# Design review of an antibody Fv against antitoxin HicB

The target is antitoxin HicB from Pseudomonadota.

Target sequence: MRYPIEVFWSEEDEGYIAVAPDLPGASAWGKTEAGAIKELRTAVELWIKAAKKVGNPIPKPSDRSDVNYSGKFLMRVPRRLHAELAHAAKSQGISLNQYVLYLLTKGHGERAKRAA

Starting Fv, with heavy (HC) and light (LC) chains each numbered sequentially: VH: QVQLVQSGAEVKKPGASVKVSCKGSGYRFIYFLIHWVRQAPGQRLEWIGEISTYFGIAKYNQKFKGRVTLTVDISASTAYMELSSLRSEDTAVYYCARSFFSLGLSLRIWGQGTLVTVSS VL: DVVMTQSPLSLPVTPGEPASISCRSSQSLLNSKGKNLLNWYLQKPGQSPQLLIYGASDRASGVPDRFSGSGSGTDFTLKISRVEAEDVGVYYCMQLLHYPFTFGQGTKVEIK

Predicted complex (target, then binder):
């Protein structure tokens, strides 16, 4: 299977859910991450059969571009903004990096909710 | 969290139709199937059918042949069950439930049920 | 259609005593991957069915360990090692291998 997959824990299902984002509706469950991935292969086969039955095109696998990112990058910010962020972080008892991560996560999370 | 919320109770006359809604929240609706199950008073649970939310393809229990229609509105994250030509024996609580496209662990998350009463 | 047969249909129990419910399928519920597609549910008065056991033997989240499931193929058993007052209700087995999916008749468990 060449499709990118997402695997995550589900409290409600008491196990791991595996999905293929390129194939909306391809989902599977397993007690273990590996088990969920194994079951997803069956779900992909079923998905492809269903797509053919209704005449839908079969999506090509996406590039797995997220595997090319380390999670580290360098930013250059105006000196005044740098000072303001440093002061805000210190006043909250956290590192500059933690404070910036919070702001980025919050801002991106709100944009992602809107796009969905 | 993850939940299925159904529309309210209905009272119908024989020969009418009923359409029950089932709104999913707290999860990615199009990755799962919705099943419909009913329970007449004092009777066992009875599977009506299932629908693939992304494809809109339904499978039906042949017992309901020609009388039941399952649909989805993806933009509203809502599944619908319409039962036509109602009879008094169709009086039941109607449930929706979620399953995976691969039927590993399925029908764990259920809606609260919708009472449909058919009286002459 | 696959017929699911439960026994007994009525099970009065004394609190603290064990209970056992049988479920028999007219066809094997073992899939090609060696998994039994059989669930057990408890339906308390006025409530939706609550999943207790999936895959014949696996407890769902939040289900006390006094509940256990066993069996394979066509014969399955749900056991409650010590029945408590909150365990009253109707227990159903359900097969999920053969369309249409089917339920047993139910076993009404009540305190005597």
């Amino acid at each position: 299977m060449r499709y990118p997959i997402e695997v995550f824990w589900s409290e409600e299902d008491e196990g791991y859910i595996a999905v293929a984002p390129d194939l909306p509706g391809a989902s599977a469950w397993g007690k273990t991450e590996a088990g969920a991935i194994k079951e997803l292969r069956t779900a992909v086969e079923l998905w492809i059969k269903a797509a053919k039955k209704v005449g839908n095109p079969i999506p090509k696998p996406s590039d797995r571009s997220d595997v090319n990112y380390s999670g580290k990058f360098l930013m250059r910010v105006p000196r005044r903004l740098h000072a303001e962020l440093a002061h805000a972080a210190k006043s909250q008892g956290i590192s500059l990096n933690q404070y910036v991560l919070y702001l980025l996560t919050k801002g991106h999370g709100e944009r992602a909710k809107r796009a969905a | 969290q993850v939940q299925l919320v159904q529309s309210g109770a209905e009272v119908k006359k024989p020969g009418a139709s009923v359409k029950v809604s089932c709104k999913g929240s707290g999860y990615r609706f199009i990755y799962f199937l919705i099943h419909w199950v009913r329970q007449a008073p004092g009777q066992r649970l009875e599977w009506i059918g299932e629908i693939s939310t992304y494809f809109g393809i339904a499978k039906y229990n042949q017992k309901f042949k020609g009388r039941v229609t399952l649909t989805v509105d993806i933009s509203a994250s809502t599944a619908y069950m319409e039962l036509s030509s109602l009879r008094s024996e169709d009086t039941a609580v109607y449930y929706c439930a979620r399953s995976f496209f691969s039927l590993g662990l399925s029908l764990r998350i259920w809606g609260q049920g919708t009472l449909v009463t058919v009286s002459s | 259609d696959v017929v699911m047969t439960q026994s007994p249909l009525s099970l009065p129990v004394t609190p603290g005593e064990p209970a056992s419910i049988s479920c028999r399928s007219s066809q094997s519920l073992l899939n090609s991957k060696g998994k039994n597609l059989l669930n057990w549910y408890l339906q308390k008065p006025g409530q939706s069915p609550q999943l207790l056991i999936y895959g014949a033997s696996d407890r769902a989240s939040g289900v006390p360990d006094r509940f256990s499931g066993s069996g394979s193929g066509t014969d399955f058993t749900l056991k409650i090692s010590r029945v408590e007052a909150e365990d009253v209700g109707v227990y159903y087995c359900m097969q999920l291998l053969h369309y249409p999916f089917t339920f047993g008749q139910g076993t009404k468990v009540e305190i005597k």

All structures and outcomes here are computed predictions, not laboratory measurements.

1. The candidate with serine in place of both HC Phe101 and HC Gly104, modelled with the target, is seemingly a stronger binder than the start. In CDR-H3, position 101 trades packing against target Gly25, Leu46 and Trp47 for side-chain hydrogen bonds to the Gly25 and Ser27 backbone. HC Ser104 bonds to the target's Trp29 backbone and touches Glu39, where glycine had no steady contact. Small hydroxyl groups probably suit this exposed backbone. Both changes are carried forward.

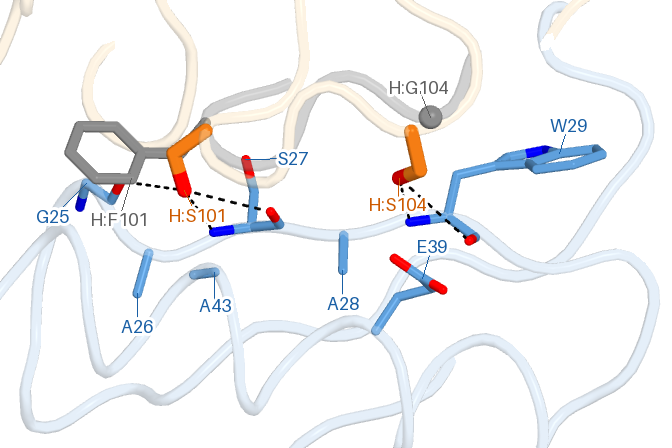
HC Ser101 and Ser104 (orange, old side chains gray) near target Gly25, Ser27, Trp29 and Glu39 (blue). Each close-up shows one of several predicted models, with close polar atoms joined by dashes; the discussion ignores those that don't recur across predictions.

2. Swapping in tyrosine for HC Phe100 and aspartate for HC Leu105 is predicted to leave a weaker binder than the best design so far. The tyrosine hydrogen-bonds to target Asp13 but loses Ser27, and HC Ser104 loses its backbone bond. The aspartate still meets target Trp29, though a charge may sit poorly against that ring, near acidic Asp13.

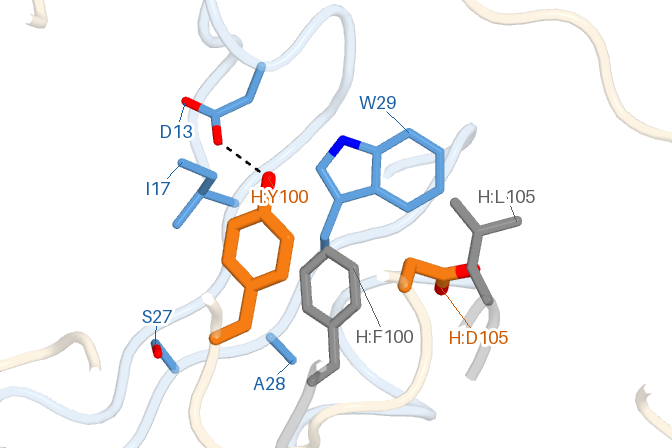
The changes to HC Tyr100 and Asp105, with target Asp13, Ser27 and Trp29.

3. The expected outcome of tyrosine in place of HC Leu105 and proline in place of LC Tyr99 is a loss of binding. HC Tyr105 keeps target Trp29 and bonds to the Asp13 backbone, but HC Phe100 loses Asp13 and HC Ser104 its backbone bond, suggesting crowding. LC position 99, in CDR-L3, has no steady target contact either way.

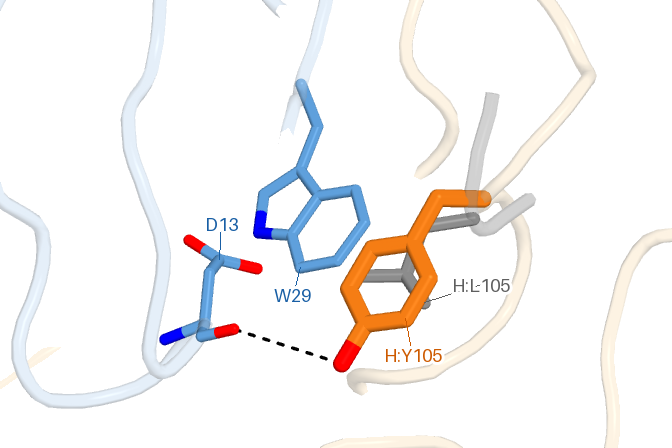
The change to HC Tyr105, with target Asp13 and Trp29.

4. Taken together, valines in place of HC Phe55 and HC Ile57 appear in the model to disfavor binding strongly. In CDR-H2, the phenylalanine lay along target Trp47, Ala50, Ala51 and Val54, and the isoleucine touched Val54. HC Val55 only grazes target Asn56, and HC Val57 has no steady partner. Valine seems too short to reach this helix.

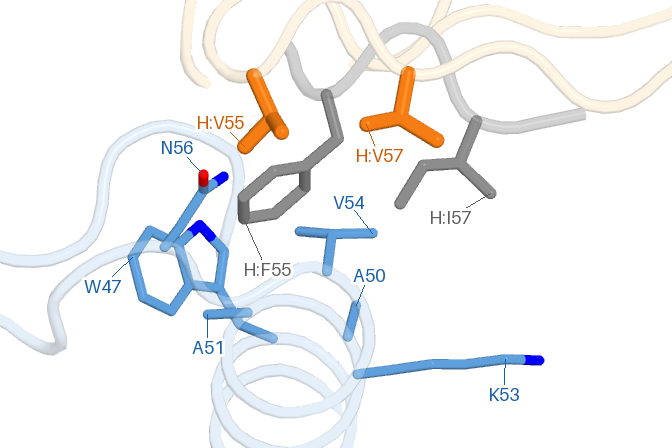
The changes to HC Val55 and Val57, with target Trp47, Val54 and Asn56.

5. What isoleucine in place of HC Ser102 and phenylalanine in place of HC Ser104 do to predicted binding is reduce it. The isoleucine rests on target Thr42 and Ala43 without serine's backbone pairing to Ser27, and the phenylalanine finds no lasting contact. The salt bridge from LC Lys35 to target Glu39 also goes. Bulk probably keeps the loop off the target strand.

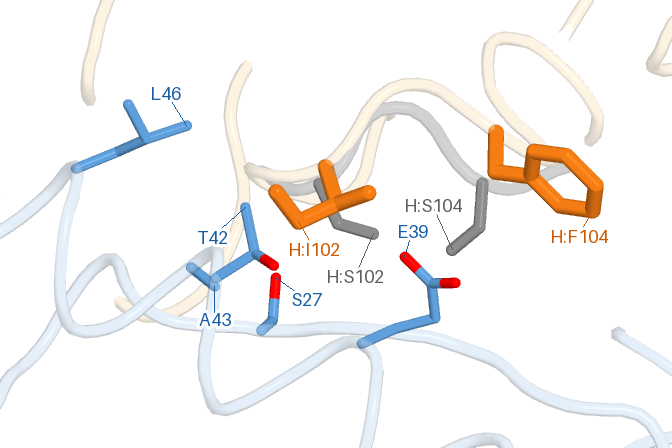
The changes to HC Ile102 and Phe104, with target Ser27, Glu39, Thr42 and Ala43.

6. With glycine in place of HC Ser104 and isoleucine in place of HC Leu105, the modelled interaction suffers. Isoleucine meets target Trp29 as leucine did, while glycine gives up the Trp29 backbone bond and the Glu39 contact. The missing serine is the likelier cause, though neither change is tested alone.

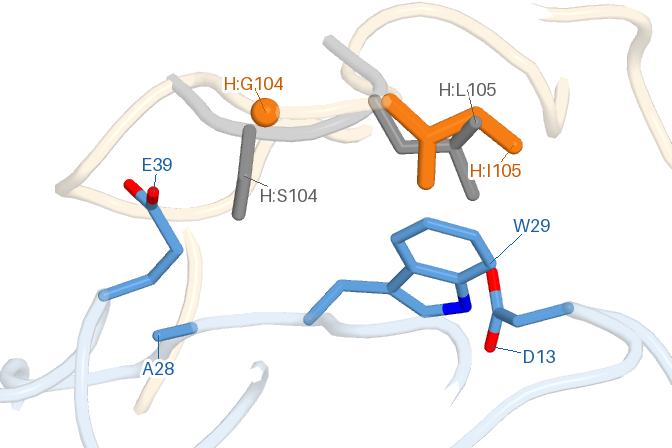
The changes to HC Gly104 and Ile105, with target Trp29 and Glu39.

7. The candidate with isoleucine in place of HC Phe55 and tryptophan in place of HC Leu105 is, as modelled, a much weaker binder. Isoleucine retains only Trp47 on the target helix. The tryptophan adds packing and a hydrogen bond with target Asp13, but HC Ser102 loses target Ala43 and HC Ser104 its backbone bond. Either change could be responsible.

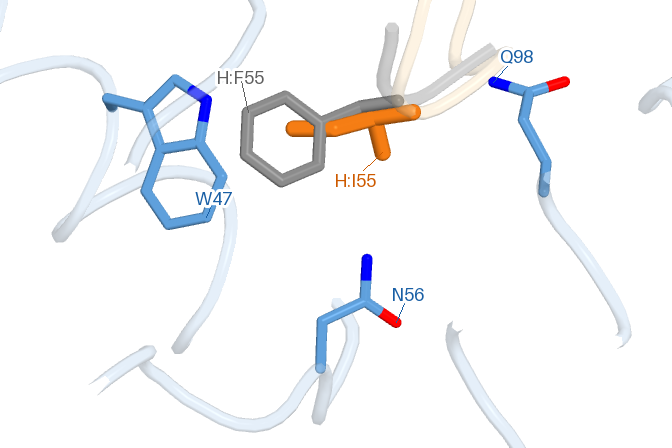
The change to HC Ile55, with target Trp47 and Asn56.

8. Putting glycine in place of HC Ser101 and arginine in place of LC Lys33 is expected to leave a far weaker binder. Glycine keeps the main-chain bonds to target Ser27 but lacks the hydroxyl that bonded to Gly25 and Ser27. In CDR-L1, arginine preserves the bond to target Thr42 and adds a salt bridge with Glu45. That points to the lost hydroxyl, or a looser loop, as the cost.

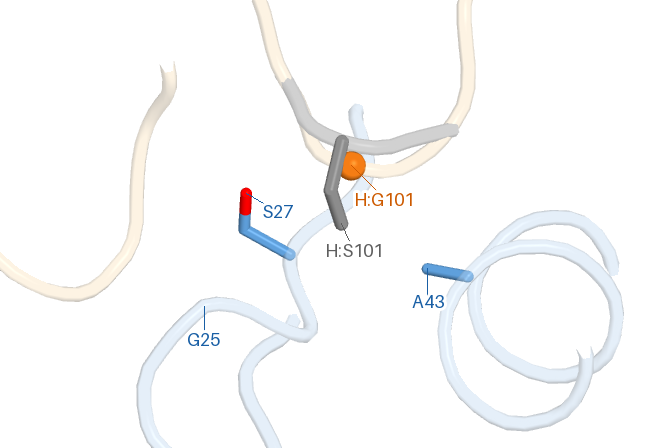
The change to HC Gly101, with target Gly25 and Ser27.

9. The computed outcome of phenylalanine in place of HC Ser101 and alanine in place of HC Ser102 is a loss of binding. Alanine keeps the contacts of the serine it replaces. Phenylalanine fits against target Gly25, Ala43, Leu46 and Trp47 but cannot make serine's side-chain hydrogen bonds, which seem to be worth more than this packing.

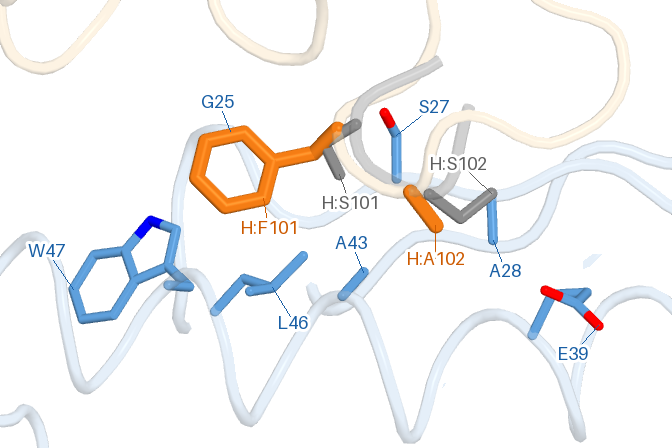
The changes to HC Phe101 and Ala102, with target Gly25, Ser27, Leu46 and Trp47.

10. As a pair, leucine in place of HC Phe55 and isoleucine in place of LC Asp58 appear to disfavor predicted binding heavily. Leucine reaches only Trp47 on the target helix, giving up contact with nothing in return. LC position 58, in CDR-L2, just brushes target Lys31 before and after, although removing a negative charge near that lysine may also matter.

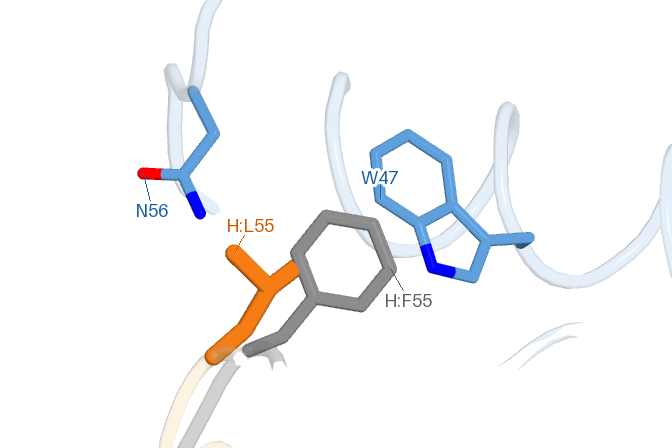
The change to HC Leu55, with target Trp47 and Asn56.

11. What isoleucine in place of HC Phe100 and asparagine in place of HC Arg108 do to expected binding is lower it. Isoleucine keeps target Ala28 and Trp29 but loses Asp13, Ile17 and Ser27. Asparagine bonds to target Asp13, whereas arginine engaged Glu12, Asp13 and Glu14. Both the broad ring and the positive charge beside this acidic patch plausibly contribute.

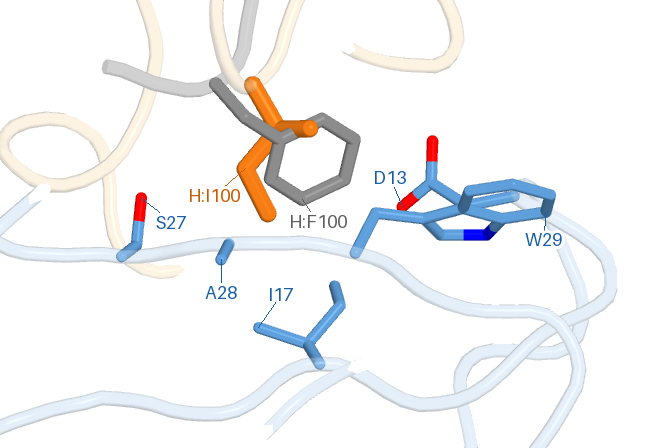
The change to HC Ile100, with target Asp13, Ile17 and Trp29.

12. With asparagine in place of HC Ser52 and glutamine in place of HC Phe55, the predicted interaction benefits. Asparagine hydrogen-bonds to the target's Gly25 backbone, where serine had no steady contact. Glutamine gives up target Ala50, Ala51 and Val54 but stays against Trp47 and bonds to its backbone. These CDR-H2 amides apparently more than repay the lost packing. Both are carried forward.

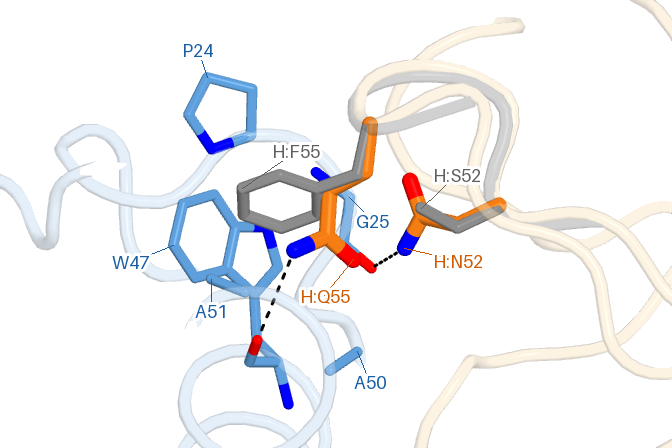
The changes to HC Asn52 and Gln55, with target Pro24, Gly25 and Trp47.

13. The candidate with phenylalanine in place of HC Tyr27 and serine in place of HC Tyr54, modelled in complex, is seemingly a stronger binder than candidate 12. Position 27, in CDR-H1, goes from no steady contact to grazing target Glu12, while HC Ser54 keeps target Pro24 and loses Trp47. The pose shifts: HC Tyr31 gains target Phe8 and LC Lys33 bridges to target Glu45, as some other bonds break. The local contacts do not explain the gain, though the repositioning may. Both changes are carried forward.

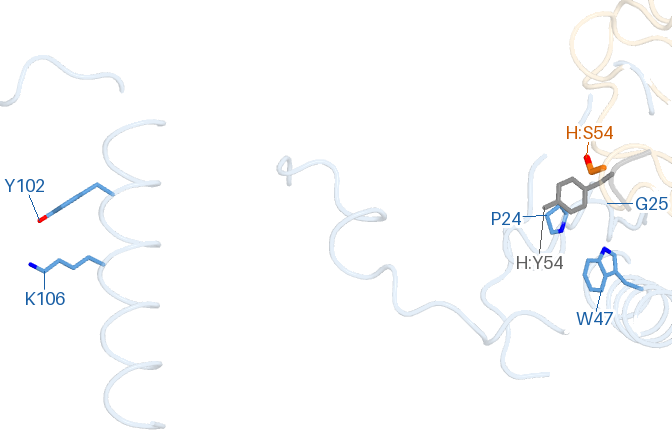
The change to HC Ser54, with target Pro24 and Trp47.

14. Swapping in tyrosine for HC Phe100 and asparagine for HC Ser101 is predicted to leave a far weaker binder than the best design so far. Tyrosine keeps the ring's contacts and adds a bond to target Asp13. Asparagine touches target Ala26 and Ala43 but misses serine's side-chain bonds to Gly25 and Ser27, the more probable source of the drop.

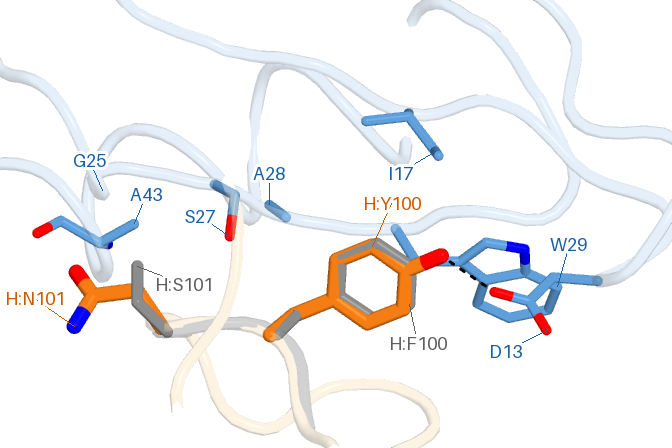
The changes to HC Tyr100 and Asn101, with target Asp13, Gly25 and Ser27.

15. The modelled outcome of tyrosine in place of HC Ser54 and phenylalanine in place of HC Ser101 is a large loss of binding. Both rings regain target Trp47, but the hydroxyl bonds from HC position 101 disappear and HC Asn52 lets go of target Gly25. The added bulk may obstruct close approach to the target backbone.

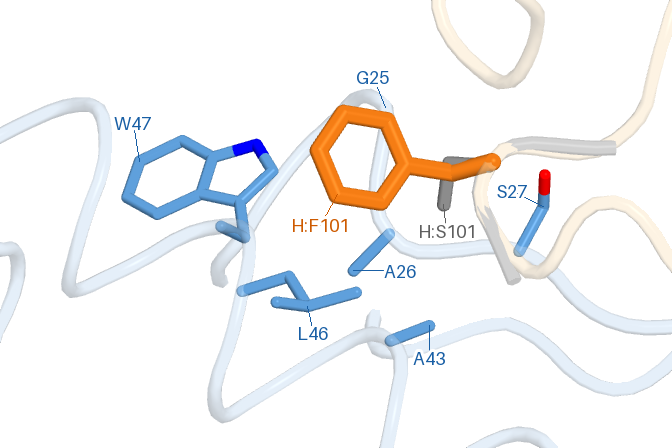
The change to HC Phe101, with target Gly25, Ser27 and Trp47.

16. Together, serine in place of HC Asn52 and phenylalanine in place of HC Gln55 appear to disfavor computed binding sharply. Bonds to the target backbone at Pro24, Gly25 and Trp47 vanish from these positions, and the pose shifts, leaving the ring against Trp47, Ala51 and Asn56. This supports the value of the two amides without separating them.

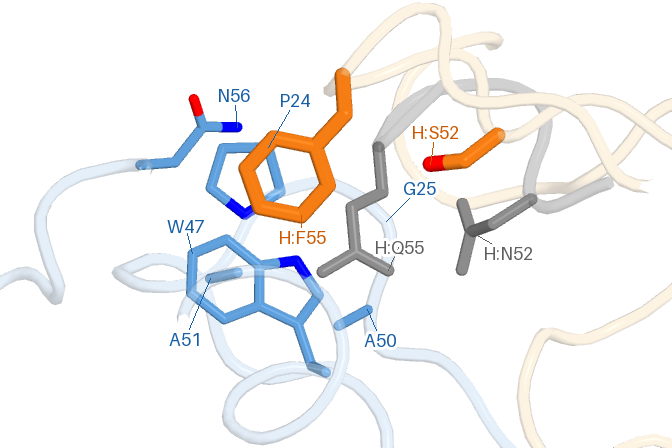
The changes to HC Ser52 and Phe55, with target Pro24, Gly25 and Trp47.

Candidate 13 is the best overall, with a confidently modelled interface and far better predicted binding than the start. It carries HC Phe27, Asn52, Ser54, Gln55, Ser101 and Ser104.

Final sequence: VH: QVQLVQSGAEVKKPGASVKVSCKGSGFRFIYFLIHWVRQAPGQRLEWIGEINTSQGIAKYNQKFKGRVTLTVDISASTAYMELSSLRSEDTAVYYCARSFSSLSLSLRIWGQGTLVTVSS VL: DVVMTQSPLSLPVTPGEPASISCRSSQSLLNSKGKNLLNWYLQKPGQSPQLLIYGASDRASGVPDRFSGSGSGTDFTLKISRVEAEDVGVYYCMQLLHYPFTFGQGTKVEIK

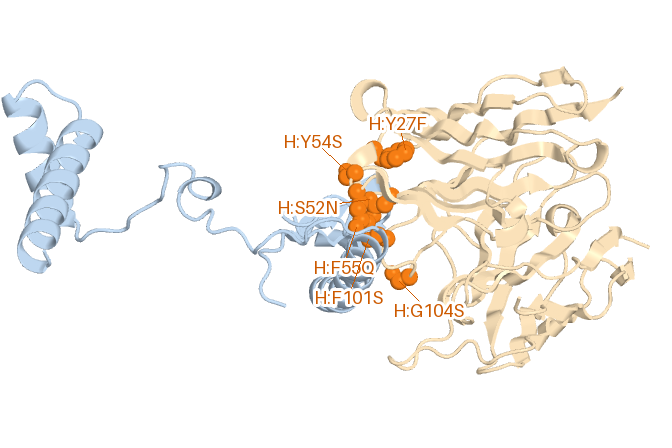
The final complex, with the target pale blue, the binder pale orange and changed side chains as orange spheres.

The predictions favor a binder that hydrogen-bonds to the target backbone from Pro24 to Trp29. That means serines at HC 101, 102 and 104, and amides at HC 52 and 55, the latter also reaching target Trp47. A small residue seems to suit HC 54. Around these, they favor phenylalanine at HC 100 and leucine at HC 105 against target Trp29, and arginine at HC 108 by the acidic patch around target Asp13.

They disfavor glycine or larger replacements for the serines at HC 101 and 104, aliphatic residues at HC 55, and aromatic or acidic residues at HC 105. Because every candidate combines two changes, each single-position preference remains an inference.